# Reading a minibinder interface on a Maribacter SCP domain

The surface this binder covers is a stretch of β-sheet flanked by helices and loops, on an SCP domain-containing protein from Maribacter. The binder, an 86-residue miniprotein, lays its first strand alongside one of the target's strands. Every structure here, and every gain, loss or tie in affinity, is a computational estimate rather than a measurement.

Target sequence: MKIKFPFLIVLVITLSSCSNYENFAGYESTSEDSLEQYTLATSNSHSTLEAELFQMINSYRASIGLNAMEFESATYYYATLHTDYMISQGKTSHDNFTQRAENIAKRTGAVFVAENVARNYDTINEAFEAWLDSPGHRVNIEGDYNYSAISINENNNGDLYFTQLFFR

Starting binder: MEEELLTEEEIEEEEEEMLEEAEEIIERALESPDFDLDAFLRPDGIGDEVPVWVRKKNGRRVIIKLKVEDDGNEAKLEIEREILED

Backbone model:
């Protein structure tokens, strides 16, 4: 039954602390000010999907005794750049991950950075379940991270692309 | 000098620890009645690579990648390690 692996490392990342996901944090505790004020004129914004997936992942983490991760805006910027890059390439990739991680570290002091990507899931539930069913991606969701950000965008056909960055 | 360089021994120790942790996770997953071998081997839409960037106490940076390869007969879970130049 045992699978033989010549060189197998799964980085189990430990975490702690809270961050502020501006849409999500405003929604979460005293949310009437931020989220409700958010102009619904951008109602086809993917920020709602991003916030819901972020909350779904934090709810999962809480259900297994882990801390909530905080939203971090510089990390969101880099996640957004990468989501748009993947859309331009028509595929998932981790191209330039080293540069994203180092940029995040320069701005935040991060010492661990991890990344999950996805595409072509019709719903955030499907993307979340796919990550959770994958041991490597699950390790990131269950890892020791204090901060995270999720970017979701669509290509011209309406196909969704996802980037989640985690750090501590 | 000792703060600026990772020795080969320090690299090997870290790799062994990470490998042991990964093997334990995989063994538990394989023994679970809920384990889905197909999802494990073919993570459709999410890719087969998961990278982590680490800054060590001595300032060195390391990329660690967990990859799944499937040759049709067996799954192969690999870890790739790249120490970044300053």
């Amino acid at each position: 039954m045992k699978i033989k692996f010549p060189f197998l490392i799964v980085l189990v990342i430990t975490l702690s602390s809270c961050s502020n996901y501006e849409n999500f944090a405003g929604y979460e505790s005293t949310s009437e000010d931020s989220l409700e004020q958010y102009t619904l004129a951008t109602s086809n914004s993917h920020s709602t999907l991003e916030a819901e997936l972020f909350q779904m992942i934090n709810s999962y983490r809480a259900s297994i005794g882990l801390n909530a991760m905080e939203f971090e805006s510089a990390t969101y910027y880099y996640a957004t750049l990468h989501t748009d890059y993947m859309i331009s390439q028509g595929k998932t990739s981790h191209d330039n991950f080293t540069q994203r991680a180092e940029n995040i570290a320069k701005r935040t002091g991060a010492v661990f950075v991890a990344e999950n990507v996805a595409r072509n899931y019709d719903t955030i539930n499907e993307a979340f379940e796919a990550w959770l069913d994958s041991p490597g991606h699950r390790v990131n969701i269950e890892g020791d991270y204090n901060y995270s950000a999720i970017s979701i965008n669509e290509n011209n056909n309406g196909d969704l692309y996802f980037t989640q960055l985690f750090f501590r | 000098m000792e703060e600026e360089l990772l020795t080969e021994e320090e690299i090997e120790e870290e790799e062994e620890e990470m490998l042991e942790e990964a093997e334990e996770i995989i063994e538990r997953a394989l023994e679970s009645p809920d384990f889905d071998l197909d999802a494990f081997l073919r993570p459709d839409g999410i890719g087969d690579e998961v990278p982590v960037w680490v800054r060590k106490k001595n300032g060195r940076r390391v990329i660690i990648k967990l990859k799944v390869e499937d040759d049709g007969n067996e799954a192969k879970l690999e870890i790739e390690r790249e120490i970044l130049e300053d």

Each mutant is compared with the parent sequence, meaning the best design so far. All swaps are in the binder.

## L66P/L77E

Binder strand residues Leu66 and Leu77 rest against the target's Gly136 and Phe5, respectively. What do proline and glutamate do here?

Predicted affinity falls. Neither new residue holds a steady contact, and the binder shifts. Proline lacks the backbone NH used in strand pairing and glutamate replaces a nonpolar side chain, so either could be responsible.

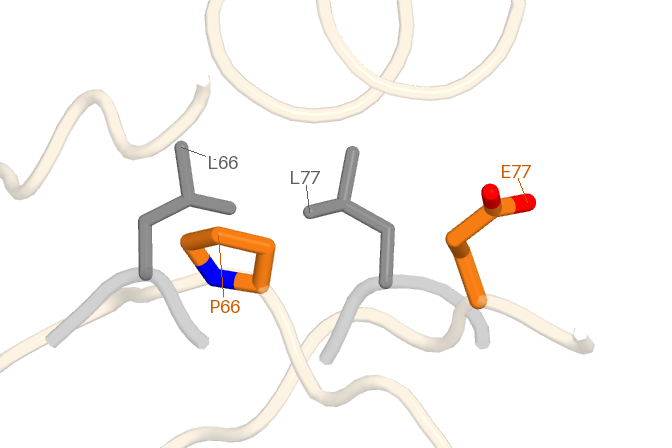
L66P/L77E, with no target residue near enough to draw; close-ups show old side chains gray, new ones orange and target residues blue. Only one of the repeated predictions is pictured each time, with dashes for its possible hydrogen bonds; the discussion ignores those that don't recur across predictions.

## P51Y/V54S

In the binder's first strand, Pro51 sits against target His94 and Phe97, and Val54 against Phe112. How do tyrosine and serine fare?

Predicted affinity falls sharply, and no reliable binding mode emerges. Tyrosine may crowd the site, or serine may offer Phe112 too little nonpolar surface.

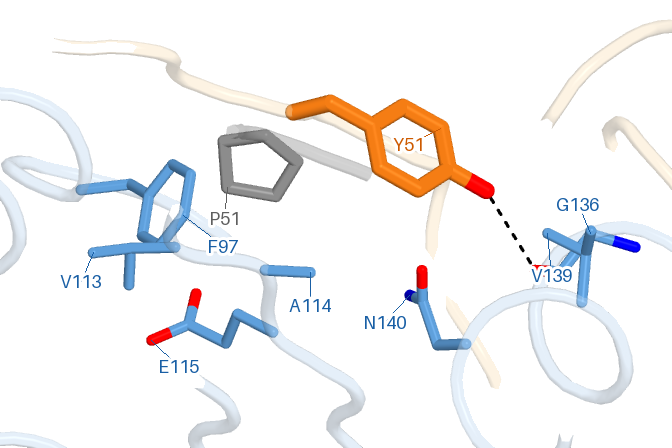
P51Y, with target residues including Phe97, Val113 and Glu115.

## G47L/I83V

Binder loop residue Gly47 only grazes target Thr92 and His137, while Ile83, in the third strand, has no lasting contact. What follows from these swaps?

Predicted affinity rises, and this mutant becomes the parent sequence. Leu47 nestles against target Thr92, Ser93, His94 and Val117, while Val83 still makes no steady contact. Filling space beside the loop is the likelier cause, though neither swap is tested alone.

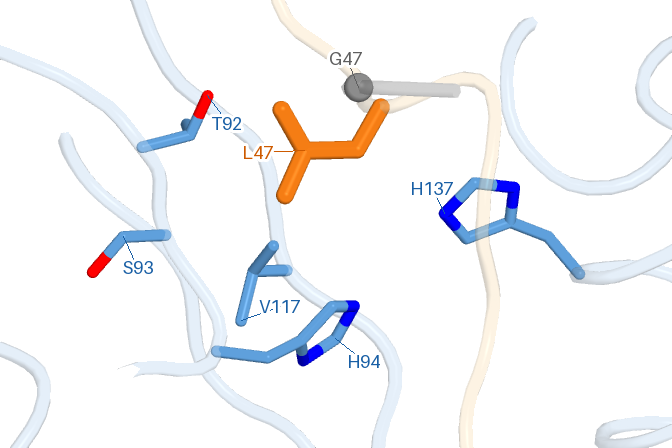
G47L, with target Thr92, Ser93, His94, Val117 and His137.

## I46V/V54W

The binder's Ile46 meets target Ala118, Tyr121 and His137, and its Val54 meets Phe112. What if the first shrinks and the second grows?

A steep fall in predicted affinity follows, and the binder cannot be placed with confidence. Valine may underfill the loop's site, or tryptophan may be too bulky beside Phe112.

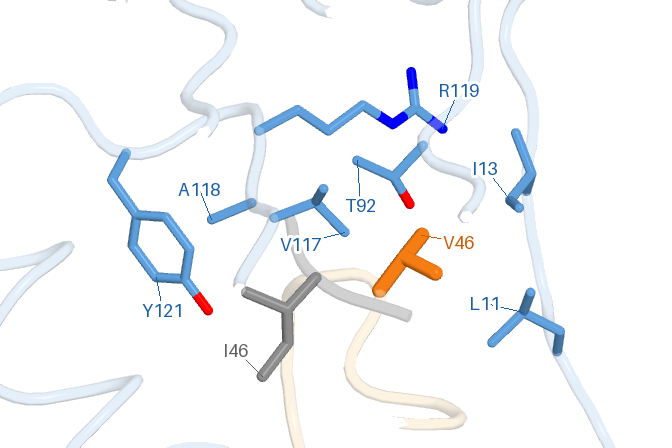
I46V, with target residues including Ala118, Arg119 and Tyr121.

## E3Q/L84H

Near the binder's two ends, Glu3 touches target Val111 and Arg168, and Leu84 touches Thr98. How do glutamine and histidine compare?

Predicted affinity falls a long way. Gln3 keeps only Arg168, His84 has no steady partner, and binder Trp53 loses its hydrogen bond to target Glu102 as the complex shifts. Removing a negative charge near an arginine may add to the cost.

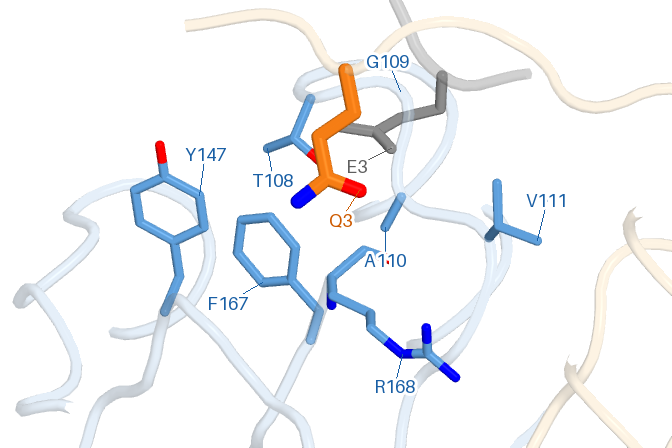
E3Q, with target residues including Val111 and Arg168.

## E49D/V52I

Binder loop residue Glu49 hydrogen-bonds through its backbone to target His94, and strand residue Val52 contacts Phe112 and Ala114. What do two conservative swaps bring?

They bring a fall in predicted affinity. Asp49 keeps the backbone bond, but Ile52 loses Ala114 and the binder moves. Position 52 may have little room for anything larger than valine.

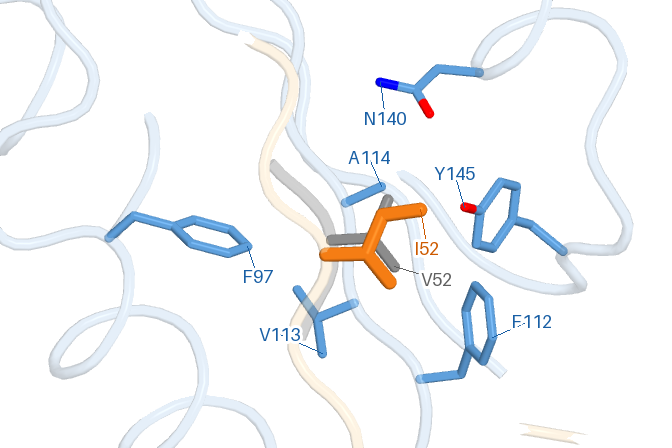
V52I, with target residues including Phe112, Ala114 and Asn140.

## A22V/L66K

Ala22, in the binder's first helix, brushes target Pro135 and Val139, while Leu66 lies on Gly136. What happens with valine and lysine?

Predicted affinity falls heavily. Val22 reaches target Val139 and Lys66 hydrogen-bonds to Asn140, but binder Glu14 loses its salt bridge to target Arg168. A charge may be a poor replacement for leucine over Gly136.

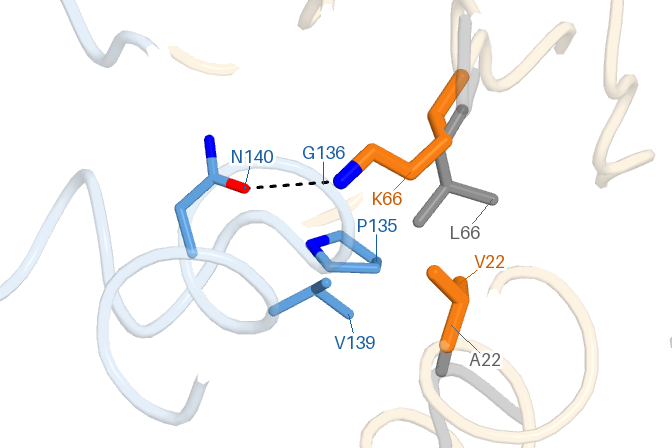
A22V/L66K, with target Pro135, Gly136, Val139 and Asn140.

## I25L/V52R

Binder helix residue Ile25 leans on target Pro135 and Arg138, and Val52 on Phe112 and Ala114. How does the interface take leucine and arginine?

The result is a large fall in predicted affinity. Leu25 keeps both contacts, while Arg52 gains a hydrogen bond to target Asn140 but loses Ala114, as isoleucine does. This again suggests limited room at position 52.

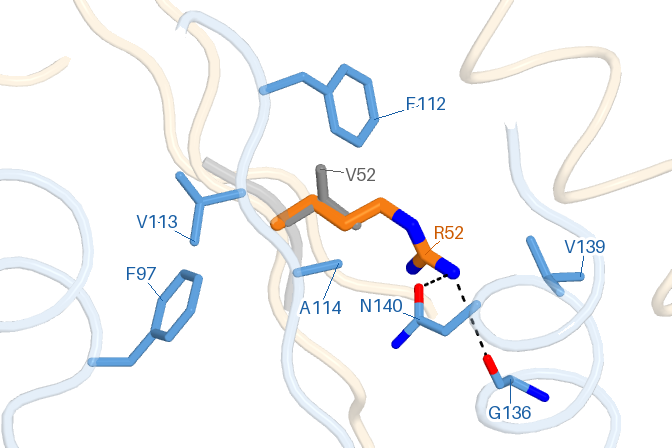
V52R, with target residues including Phe112, Ala114 and Asn140.

## D44A/G45L

In the binder's loop, the backbones of Asp44 and Gly45 hydrogen-bond to target Tyr121 and Arg119, respectively. Do the side chains matter here?

Predicted affinity falls steeply, with no dependable model of the complex. Glycine permits backbone angles that leucine disfavors, and aspartate often stabilizes turns, so either swap could distort the loop.

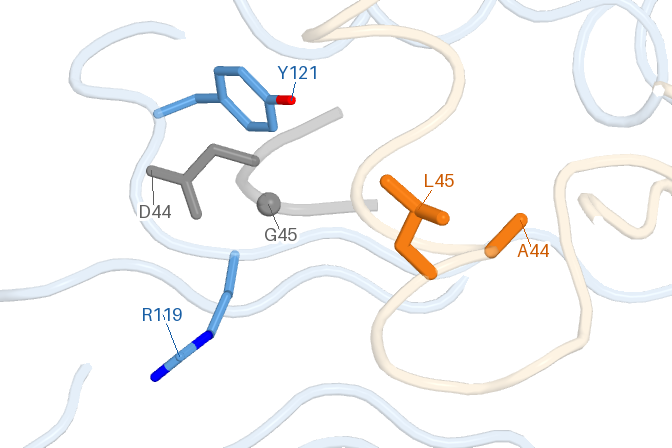
D44A/G45L laid onto the parent sequence's pose, with target Arg119 and Tyr121.

## P51E/L66M

Binder Pro51 contacts target His94 and Phe97, and Leu66 contacts Gly136. Where do glutamate and methionine leave the design?

Predicted affinity falls far below that of the parent sequence. Glu51 keeps both partners, Met66 moves to target Val139, and the binder's first helix rearranges its contacts. Losing proline's rigidity or leucine's fit could explain it, but the contacts do not settle which.

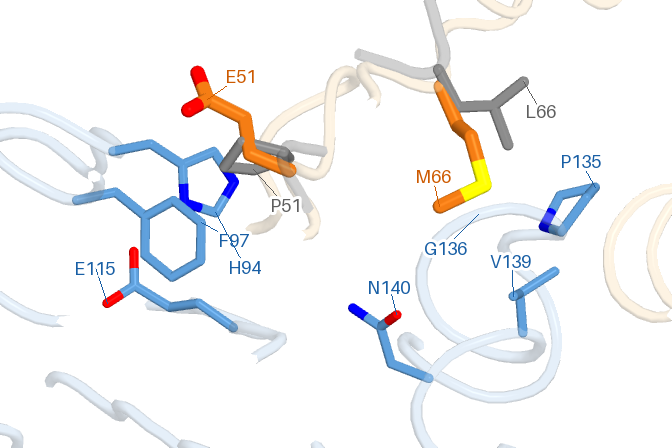
P51E/L66M, with target residues including His94, Phe97, Gly136 and Val139.

## G45Y/R55L

Binder Gly45 and strand residue Arg55 make backbone-to-backbone hydrogen bonds with target Arg119 and Val111, respectively. What is the effect of tyrosine and leucine?

Predicted affinity falls markedly. Leu55 keeps its bond and adds packing on Val111, but Tyr45 loses its bond and only skims target Thr92 and Arg119. The loop may be shaped best with glycine at this position.

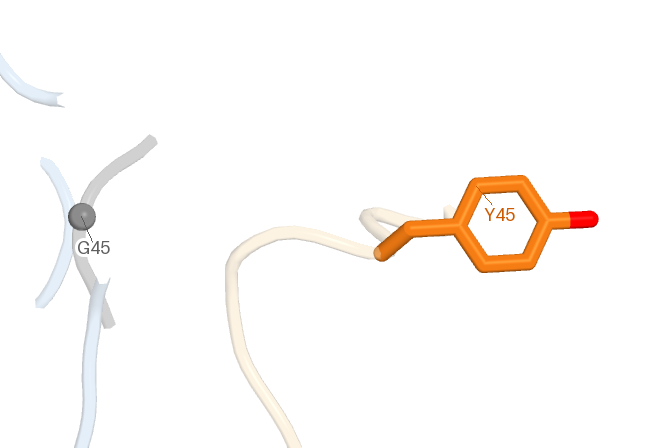
G45Y, with no target residue close enough to draw.

## L47T/V54L

The binder's Leu47 lies against target Thr92, Ser93, His94 and Val117, and its Val54 against Phe112. What comes of threonine and leucine?

Predicted affinity rises, and both swaps pass into the new parent sequence. Thr47 hydrogen-bonds to target His94 and His137 while still touching His94, and Leu54 stays on Phe112. The binder also shifts, bringing its Met18 onto Phe112 and its Ala22 and Ile25 onto Val139. A hydroxyl plausibly suits the two histidines, but the credit cannot be divided between the swaps.

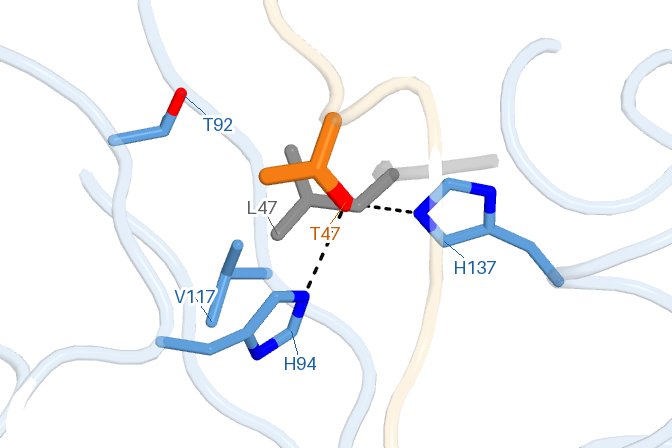
L47T, with target Thr92, His94, Val117 and His137.

## T47S/I63E

Binder Thr47 bonds to target His94 and His137, and Ile63, in the second strand, covers Phe97 and Thr98. How do serine and glutamate perform?

Predicted affinity falls. Ser47 keeps both hydrogen bonds but no longer packs on His94, and Glu63 stays on Phe97 while trading its Thr98 packing for a hydrogen bond. Lost nonpolar contact at either site is a likely cost.

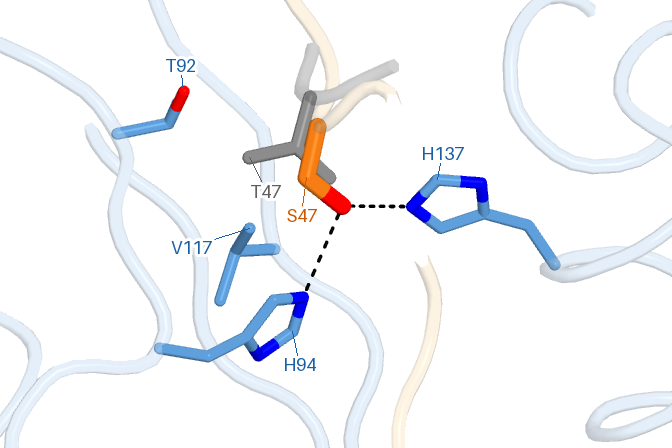
T47S, with target Thr92, His94, Val117 and His137.

## G45E/I46L

Binder Gly45 bonds to the backbone of target Arg119, and Ile46 now contacts Ala118, Tyr121, Ala130 and His137. What do glutamate and leucine change?

There is a fall in predicted affinity. Glu45 keeps its bond and touches Tyr121, and Leu46 keeps its partners and adds a backbone bond to target Thr92. However, binder Asp44 switches from Tyr121 to Arg119, and binder Arg28 loses its salt bridge with target Glu142. A reshaped loop may be the cause.

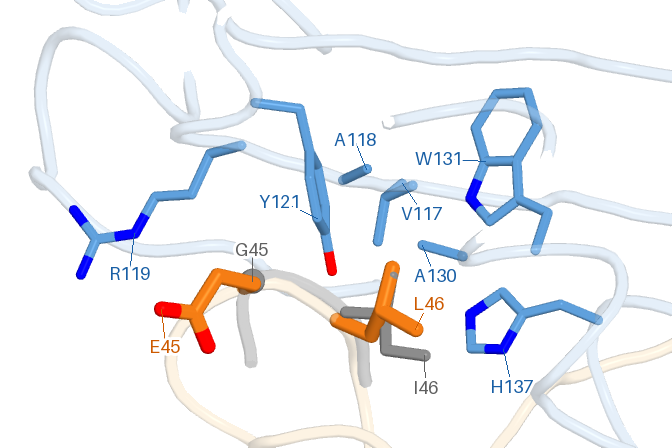
G45E/I46L, with target residues including Ala118, Arg119, Tyr121 and His137.

## G45E/W53F

Gly45 holds target Arg119 as before. Binder strand residue Trp53 spans target Phe97, Ala101, Glu102, Ala105, Val111 and Val113, hydrogen-bonding to Glu102 and to the Val113 backbone. What happens when G45E is paired with phenylalanine here?

Predicted affinity falls sharply. Glu45 behaves as it does in G45E/I46L. Phe53 keeps the backbone pairing but loses Ala105, Val111 and the bond to Glu102. The deeper fall points to tryptophan's larger ring and its NH, though W53F is not tested alone.

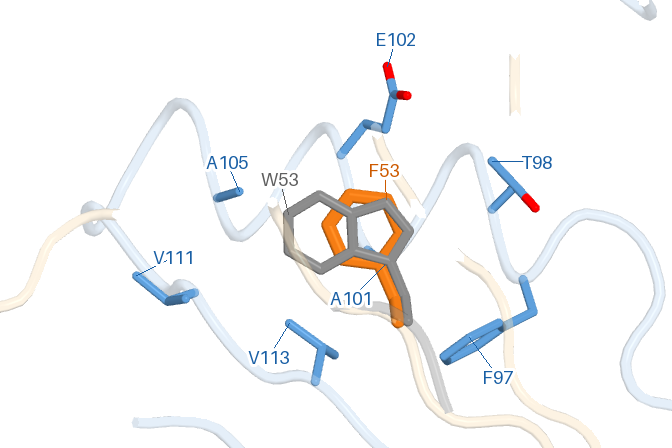
W53F, with target residues including Phe97, Glu102, Ala105 and Val111.

## E27P/L30M

In the binder's first helix, Glu27 has no steady target contact and Leu30 touches target Pro135. How do proline and methionine fare?

Predicted affinity falls. Neither new residue holds onto the target, and binder Ala22 and Ile26 leave target Val139. Proline may bend the helix, or methionine may fit Pro135 less well.

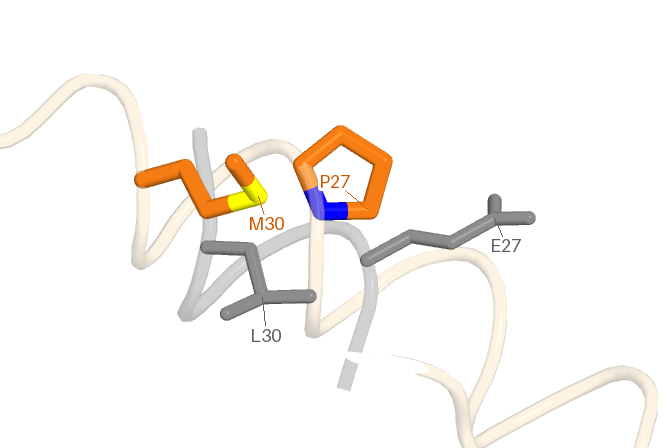
E27P/L30M, with no target residue near enough to draw.

## The best design and what this target wants

The best design is the L47T/V54L mutant, which differs from the start by G47T/V54L/I83V. Its predicted affinity is far higher than the starting binder's, and its interface is modelled with confidence.

Final binder: MEEELLTEEEIEEEEEEMLEEAEEIIERALESPDFDLDAFLRPDGITDEVPVWLRKKNGRRVIIKLKVEDDGNEAKLEIEREVLED

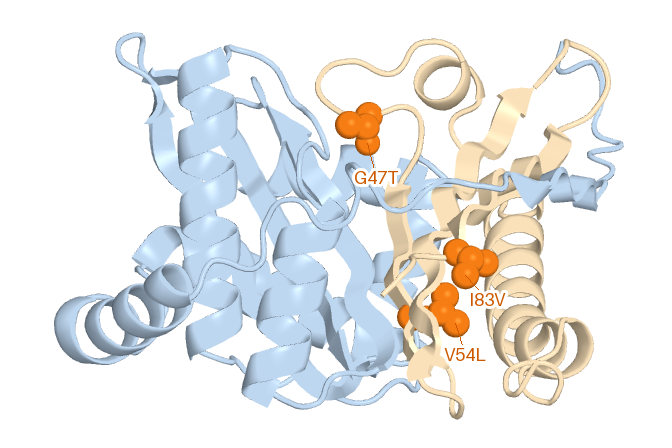
The final complex, with the target pale blue, the binder pale orange and side chains that differ from the start as orange spheres.

The predictions favor a binder strand whose positions 53 and 55 pair with the backbone of target Val113 and Val111. Along it, they favor tryptophan at 53 to fill the nonpolar patch and bond to Glu102, proline at 51, compact valine at 52, and a medium aliphatic residue such as leucine at 54 against Phe112.

In the binder's loop, they favor Asp44 and Gly45 for backbone bonds, isoleucine at 46, and threonine at 47, which offers the target's histidines both a hydroxyl and some packing. Elsewhere they favor keeping Ile63 over target Phe97 and Thr98, Leu66 in the second strand, and a nonpolar helix face against target Pro135 and Val139. Binder Arg28 and Arg61 add salt bridges to target Glu142 and Glu102.

The predictions disfavor side chains at 45, larger residues at 52, serine or tryptophan at 54, charges in place of nonpolar contacts, and new prolines within a helix or strand. Because every mutant carries two swaps, each of these single-position preferences remains an inference.